A minibinder against translation initiation factor IF-3

An asparagine, with an amide that can both give and accept hydrogen bonds, stands out on the helix that forms most of this site on translation initiation factor IF-3. Farther along the same face lie a leucine and a valine, bordered by glutamates and by a methionine from a nearby loop. No binding was measured, and every structure and effect described here came from a computational prediction.

Target sequence: MKNDSLKGQHRINEQIRAKEVRIVGDDVESAVYPIAQALKMAEDHEADLVEISPNAVPPVCRIIDYSKFLYQLKKRQKEQKAKQVKVNVKEIRFGPQTDDHDYNFKLKHAIGFLQDGDKVKAYVFFKGRSILFKEQGEVLLLRFANDLEEYAKVEQMPLLEGKRMTISLAPKKAGSPKKAETDTAKKENPKKAVETKE

Starting binder sequence: SEQARRNAEFLEERERYLRRARSREEFLRRFNEVGEEVKRYFRDPYLARLVDELLKLPKLSPEVLIRFFFSVVGGWAERKAAEQ

The two are predicted to dock like this:
């Protein structure tokens, strides 16, 4: 199991051993920060601190959702052209303390998405000490799956990646074909490759 | 640690017991039974609330319930043993 043995997983958040890191990205000033400040900056963006260049001095990190980072890495490893099969995925975010009104509102939306044939990814993001009670998040996501049993099957069990715990739900019936006109055929206008000043 | 090994054995035996159920009705009865045994074994109020919530989810399939139940309880038990 030699040559393909890549560097495996990247260090994230508290796994990062350096005392200082360089942060790169669009949403923060690119500079060197103490590790404690870098971690807080990542938390403020509801994201993870991911060590992308461990060999640099100081190591280079990026503030990004780790599950998206892993997805992008896996997609690049496949290198192939994207398949034409289009599946819409809707995300639903839960806070760690979700009241019944908010829960039911999100449940209603999920039912609609699943009836339209979309997949649903529901997640909980853990800030600060809330990760110590991550089991409450697991149970919340499981309750969501239970209440959606008539419309969905569990495609992926709750999985914690970084500080985001996600469950994946697929619709039970082949989705009714909504008119899903692919828009690629009509892209004749160079949009603005836009840098928003936000 | 020796406690972490005993906890794992306790949970593994209950998982096997659940997987031997031959109908949904039998599974649900055993699921409730195992839930109560877990609460008595660990004697922790936080875990007991989690277990009670899991026991109220009867629409999910037995396989999903087994995976979720033991993932939640097992993860908690590992974390608790590590806090020694």

The binder had 84 residues, so all higher numbers belong to the target, including that asparagine, Asn146. In the starting model, the binder's third helix lay along target Glu135, Gln136 and Val139, and the following loop met Asn146. Its fourth helix ran back past target Met157 and Glu138 to Glu135. Each trial was made on the working design, the best variant up to that point, and compared with it.

The F68D variant was predicted to bind the target worse, and the starting design was kept. Phe68, on the binder's fourth helix, had rested against target Leu142, Met157 and Pro158. The aspartate kept the Leu142 contact but sat close to target Glu138. Placing a negative charge beside another, at the edge of a nonpolar patch, was the likely cost.

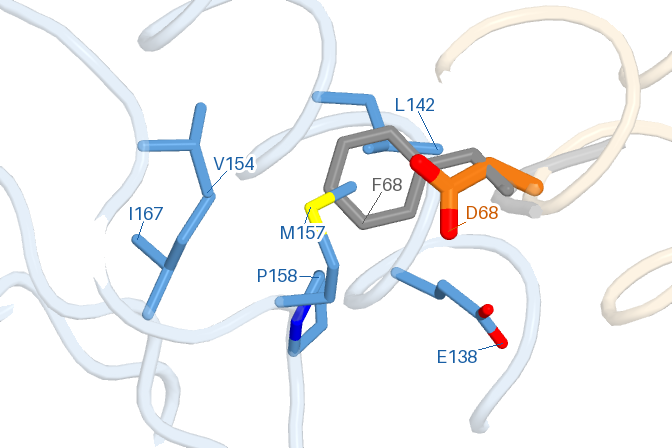
F68D near target Glu138, Leu142, Met157 and Pro158, with the old side chain in gray, the new one in orange and target residues in blue. Here and below, any dashes link polar atoms that lie close in one sampled model; the discussion ignores those that don't recur across predictions.

L54I and V64I, made together, appeared to improve binding in the model, and both entered the working design. On the binder's third helix, Leu54 had touched target Val139, and Ile54 reached Leu142 as well. On the fourth, Val64 had only grazed target Met157, whereas the larger Ile64 settled against it. Closer nonpolar packing probably helped, though the gain could not be assigned to either change alone.

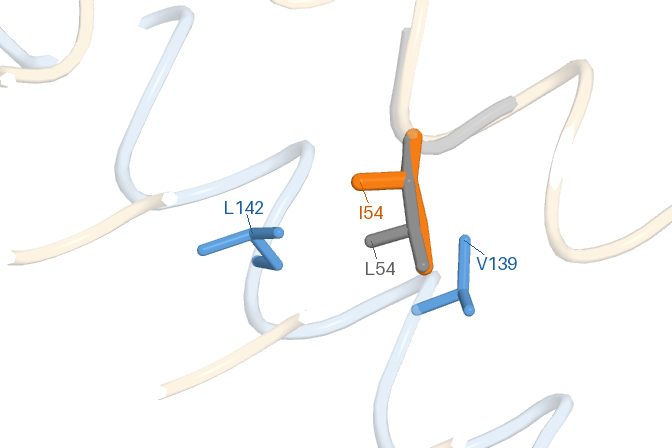
L54I beside target Val139 and Leu142.

With Y46L and L60K together, predicted binding weakened sharply, and the pair was dropped. Tyr46, on the binder's third helix, had lain against target Phe133, Glu135 and Gln136 and hydrogen-bonded to them, while leucine found no stable contact. In the binder's loop, Leu60 had fitted against target Leu142, Ala145 and Asn146, with a backbone hydrogen bond to Asn146. Lysine kept only the packing against Asn146. The binder shifted on the target, and new contacts elsewhere did not make up the loss. Either change could have been responsible.

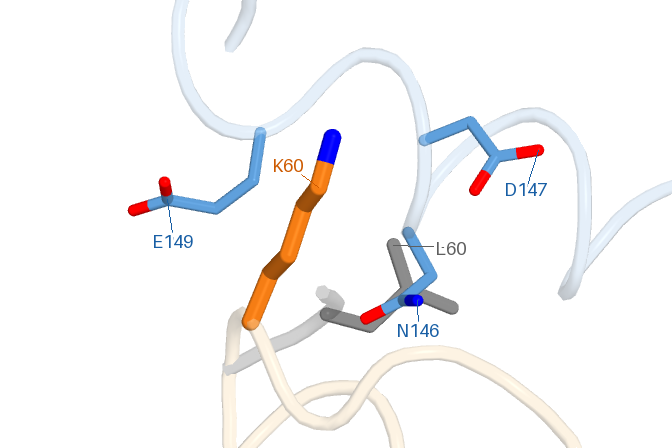
L60K near target Asn146, Asp147 and Glu149, with the old binder laid onto the new pose.

For E12R, computed binding was steady, and the working design stayed as it was. Position 12 lay on the binder's first helix, where neither glutamate nor arginine made lasting contact with the target. Reversing a charge away from the interface apparently mattered little.

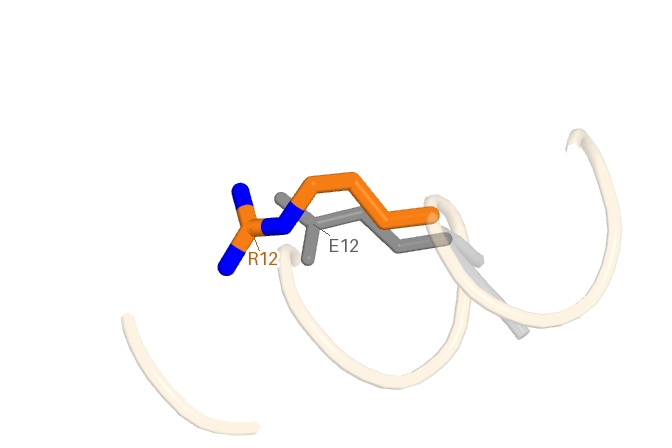
E12R, with no target residue close enough to be drawn.

The S71R variant was predicted to bind about as well as the working design and was not adopted. Ser71, on the binder's fourth helix, had only brushed target Glu138 in the working design. The arginine hydrogen-bonded to the backbone of target Pro158 rather than pairing with that glutamate. The cost of pinning down a long, flexible side chain may have offset the new bond.

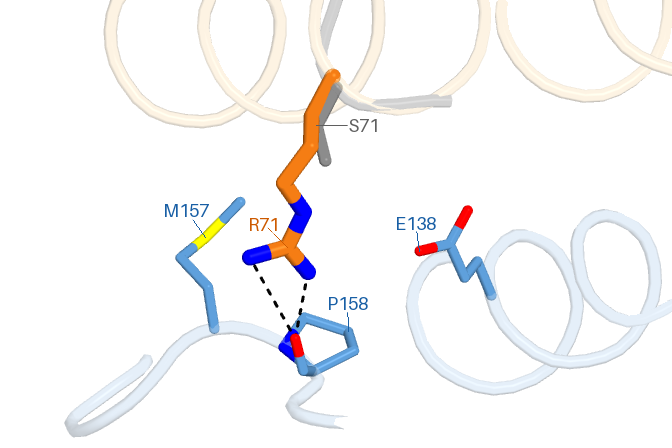
S71R near target Glu138, Met157 and Pro158.

W76R appeared to have little effect on modelled binding, so the tryptophan stayed. Trp76, on the binder's fourth helix, had leaned on target Glu135. Arginine formed no persistent contact despite its complementary charge, and binder Arg79 lost its hydrogen bond to the backbone of target Leu132. Neither lost interaction seemed to contribute much.

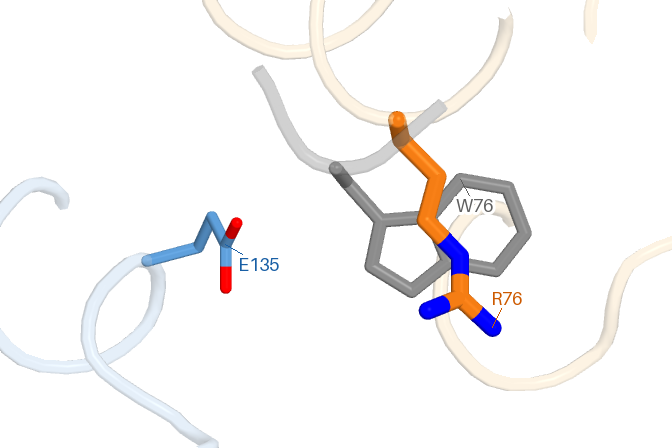
W76R beside target Glu135.

With K59T, predicted binding weakened, and the change was set aside. Lys59, in the binder's loop, had hydrogen-bonded to target Asn146 through its backbone while lying along Asn146 and Glu149. Threonine kept that bond and added hydrogen bonding to Asn146, but gave up the packing. A long, positive side chain may have suited the area around Glu149 better than a short polar one.

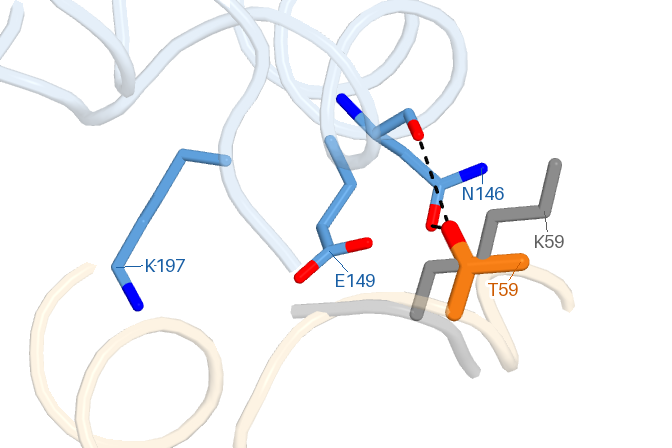
K59T near target Asn146, Glu149 and Lys197.

For L60W, computed binding was far lower, and the leucine was retained. The tryptophan in the binder's loop still touched target Ala145 and Asn146 and newly reached Val154, but it lost the Leu142 contact and the backbone hydrogen bond to Asn146. Binder Lys59 also stopped resting against Asn146. The large ring probably kept the loop from seating properly.

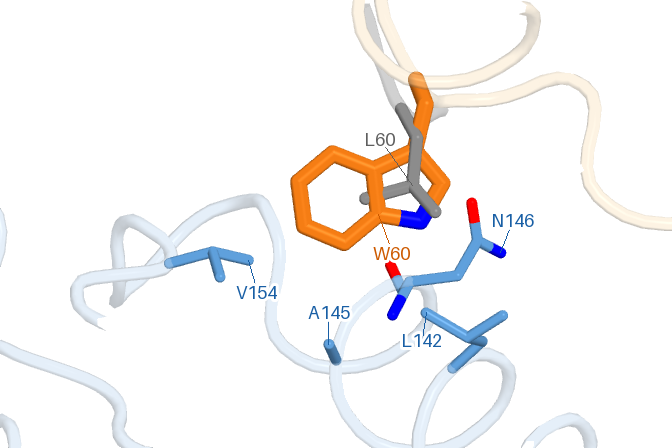
L60W among target Leu142, Ala145, Asn146 and Val154.

The L57F variant was expected to bind about the same and was not carried forward. Leu57, in the binder's loop, had covered target Leu142, Arg143 and Asn146. Phenylalanine held these contacts and extended to Val139, while binder Arg79 lost its bond to the backbone of target Leu132. There seemed to be room for a ring here, but no advantage in it.

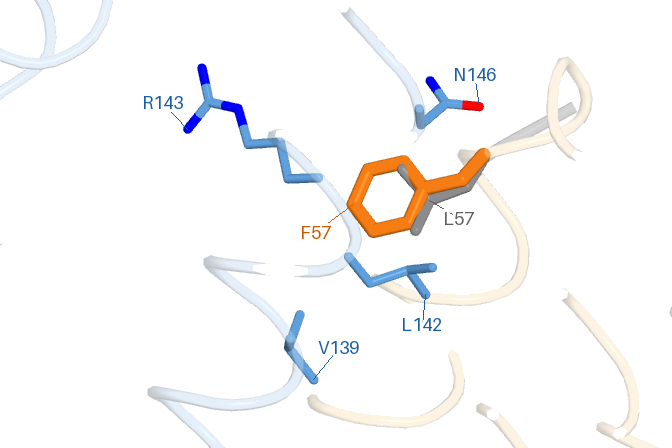
L57F against target Val139, Leu142, Arg143 and Asn146.

P58V appeared to improve predicted binding greatly, and it joined the working design. Pro58, in the binder's loop, had scarcely met target Asn146, whereas Val58 hydrogen-bonded to it through the backbone. Binder Ile64 also gained contact with target Leu142, although Arg79 let go of the Leu132 backbone. Proline lacks a backbone NH and restricts the chain's shape, so the benefit may have come more from removing it than from the valine side chain itself.

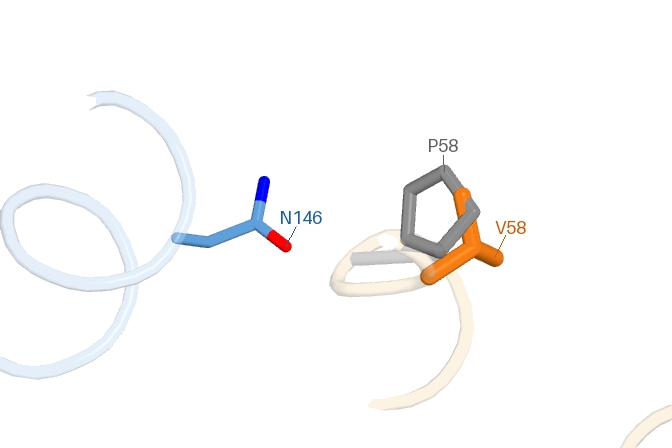
P58V beside target Asn146.

With L60Y, modelled binding fell steeply, and the change was rejected. The tyrosine touched only target Asn146, losing the leucine's contacts with Leu142 and Ala145 and its backbone hydrogen bond. The disturbance spread through the binder, as Val58 lost its bond to Asn146, Lys59 left Glu149 and Ile64 left Leu142. Like tryptophan, tyrosine seemed too bulky for the place that leucine filled.

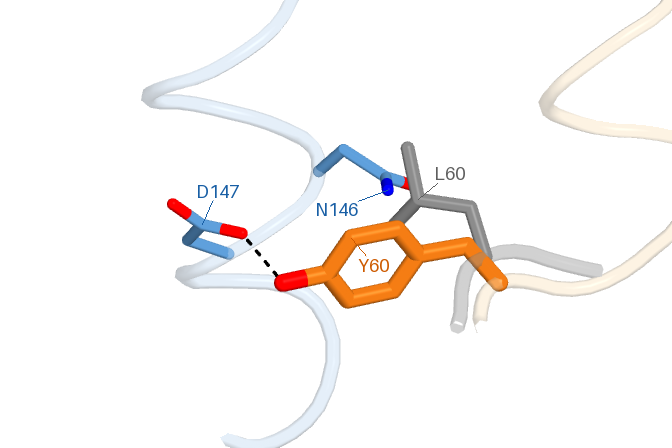
L60Y near target Asn146 and Asp147, with the old binder superimposed on the new pose.

For Y46Q combined with E53R, predicted binding was lower, and neither was kept. Both lay on the binder's third helix. Tyr46 had contacted target Phe133, Glu135 and Gln136 and hydrogen-bonded to Glu135, but glutamine held on to none of them. Arg53 touched target Val139 as Glu53 had. Binder Ile64 and Phe68 also parted from target Leu142 and Met157, respectively. The missing tyrosine was a plausible cause, though the trial did not separate the changes.

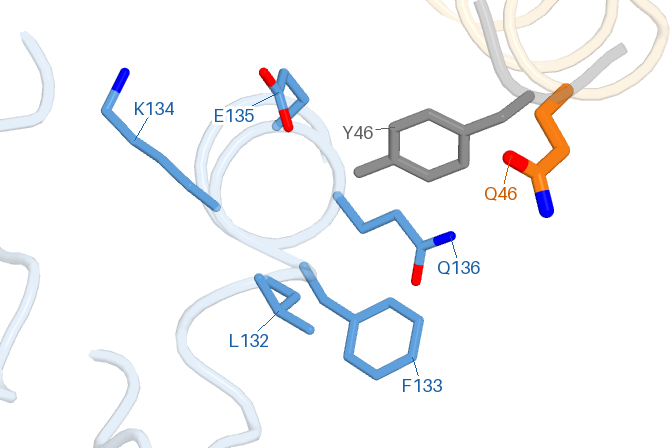
Y46Q beside the target stretch from Leu132 to Gln136.

The V72R variant was predicted to bind far worse and was discarded. Val72, on the binder's fourth helix, had sat against target Glu135 and Glu138. Arginine formed a salt bridge with Glu138, but binder Leu50, Ile54 and Ile64 lost their respective contacts with target Gln136, Val139 and Leu142. Making room for the long side chain probably loosened more packing than the charge pair could repay.

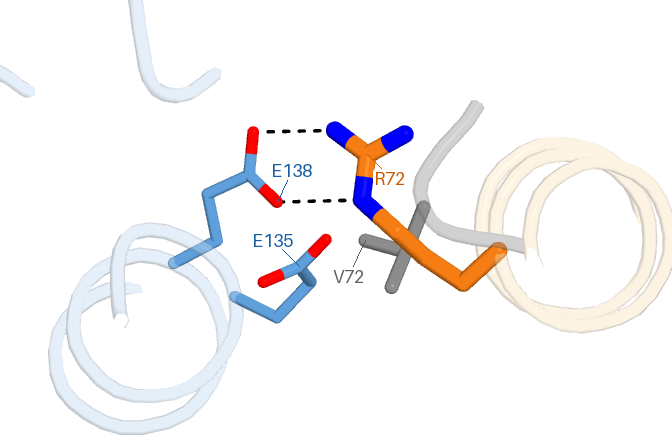
V72R near target Glu135 and Glu138.

E53W appeared to impair binding in the model, so the glutamate remained. Glu53, on the binder's third helix, had touched target Val139. Tryptophan kept that contact and added Gln136, while binder Ile64 came away from target Leu142. These contacts did not clearly explain the decline.

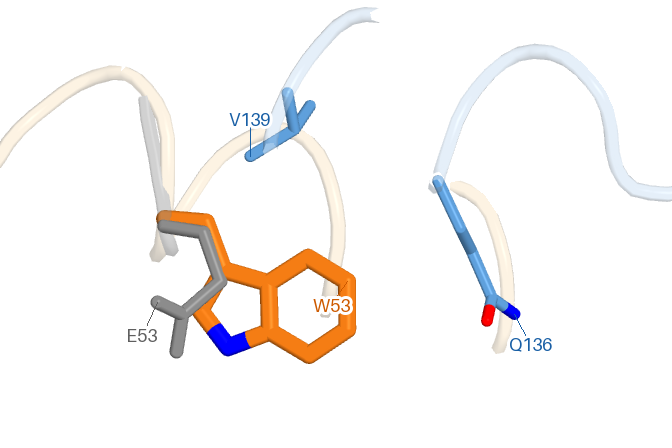
E53W beside target Gln136 and Val139.

With F68G, predicted binding improved, and the variant became the working design. The ring on the binder's fourth helix had been lying against target Glu138, Val139, Leu142 and Met157, and glycine only skimmed Leu142 and Met157. Binder Leu60 and Ile64 also lost contact with Leu142. In exchange, binder Leu50 met target Val139, Arg67 met Met157, and Ser71 hydrogen-bonded to Glu138. Removing the ring may have let its neighbours settle more favorably. The result also suggested that F68D had suffered from the aspartate it introduced more than from the ring it removed.

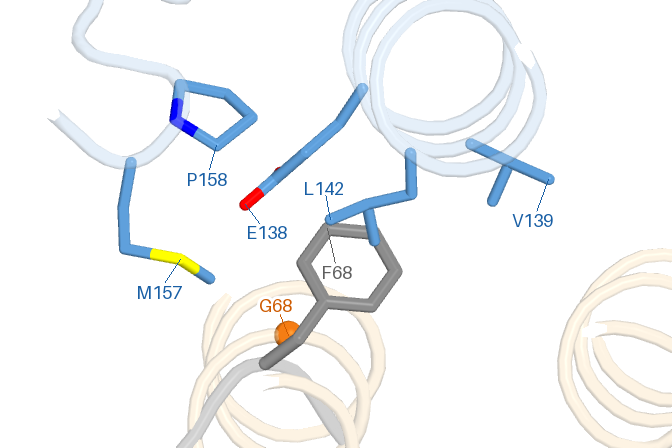
F68G facing target Glu138, Val139, Leu142 and Met157.

For I54E, computed binding held roughly steady, and the isoleucine stayed. Both side chains reached target Val139 from the binder's third helix, and binder Arg79 regained its hydrogen bond to the backbone of target Leu132. The nonpolar stem of the glutamate may have been enough to stand in for isoleucine.

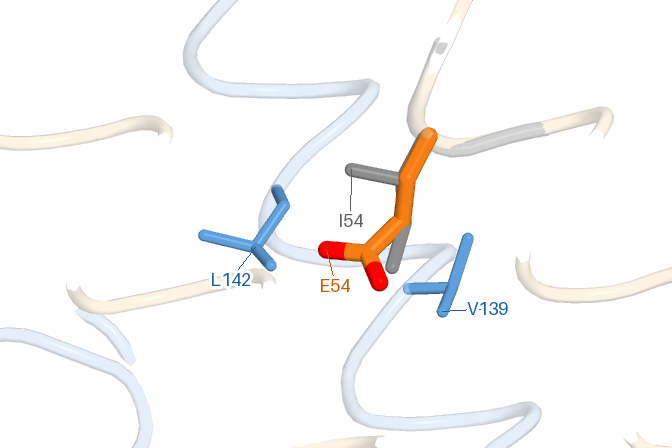
I54E near target Val139 and Leu142, with the old binder overlaid on the new pose.

The V72Y variant was predicted to bind worse, leaving the working design unchanged. Tyrosine touched the same target residues as valine, namely Glu135, Glu138 and Val139. Binder Leu60 recovered its contact with target Leu142, but Ile54 lost Val139. As with arginine, a larger side chain here seemed to disturb the packing of the neighbouring helix.

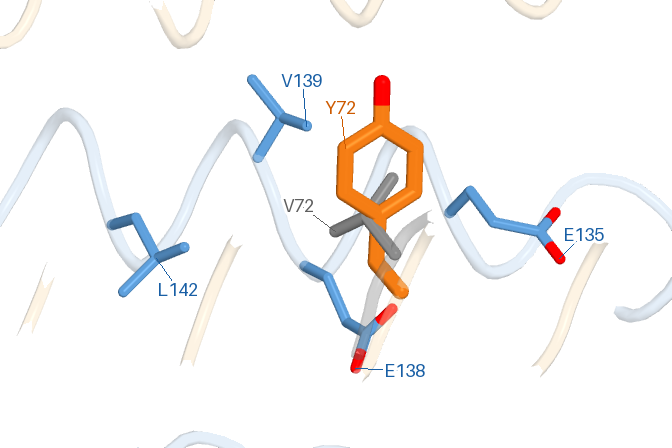
V72Y among target Glu135, Glu138, Val139 and Leu142.

The best design overall carried L54I, P58V, V64I and F68G. It was predicted to bind far better than the starting design, and its interface was modelled with confidence.

Final binder sequence: SEQARRNAEFLEERERYLRRARSREEFLRRFNEVGEEVKRYFRDPYLARLVDEILKLVKLSPEILIRGFFSVVGGWAERKAAEQ

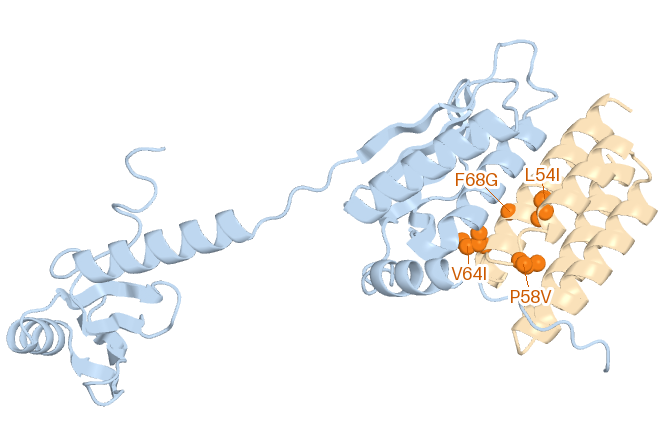
The final complex, with the target in pale blue, the binder in pale orange and the side chains that differ from the start as orange spheres.

The predictions favored a binder whose loop offered its backbone to target Asn146 at positions 58 to 60. That loop did best with valine in place of proline at 58, lysine rather than threonine at 59, and leucine at 60. Aromatic residues at 60 were very costly, as was a pair of changes that put lysine there. Position 57 accepted either leucine or phenylalanine.

On the binder's helices, the models favored a compact valine at 72 against target Glu135, Glu138 and Val139, and glycine at 68, where an acid near Glu138 was best avoided. Tyr46 looked worth keeping beside target Glu135 and Gln136, as did Ile64 against Met157, though both were tested only in paired changes. Position 53 preferred glutamate to tryptophan, while 54, 71 and 76 tolerated the charged replacements tried. Added bulk at 60 and 72 was the clearest thing to avoid, since even a new salt bridge did not preserve predicted binding when the surrounding packing was lost.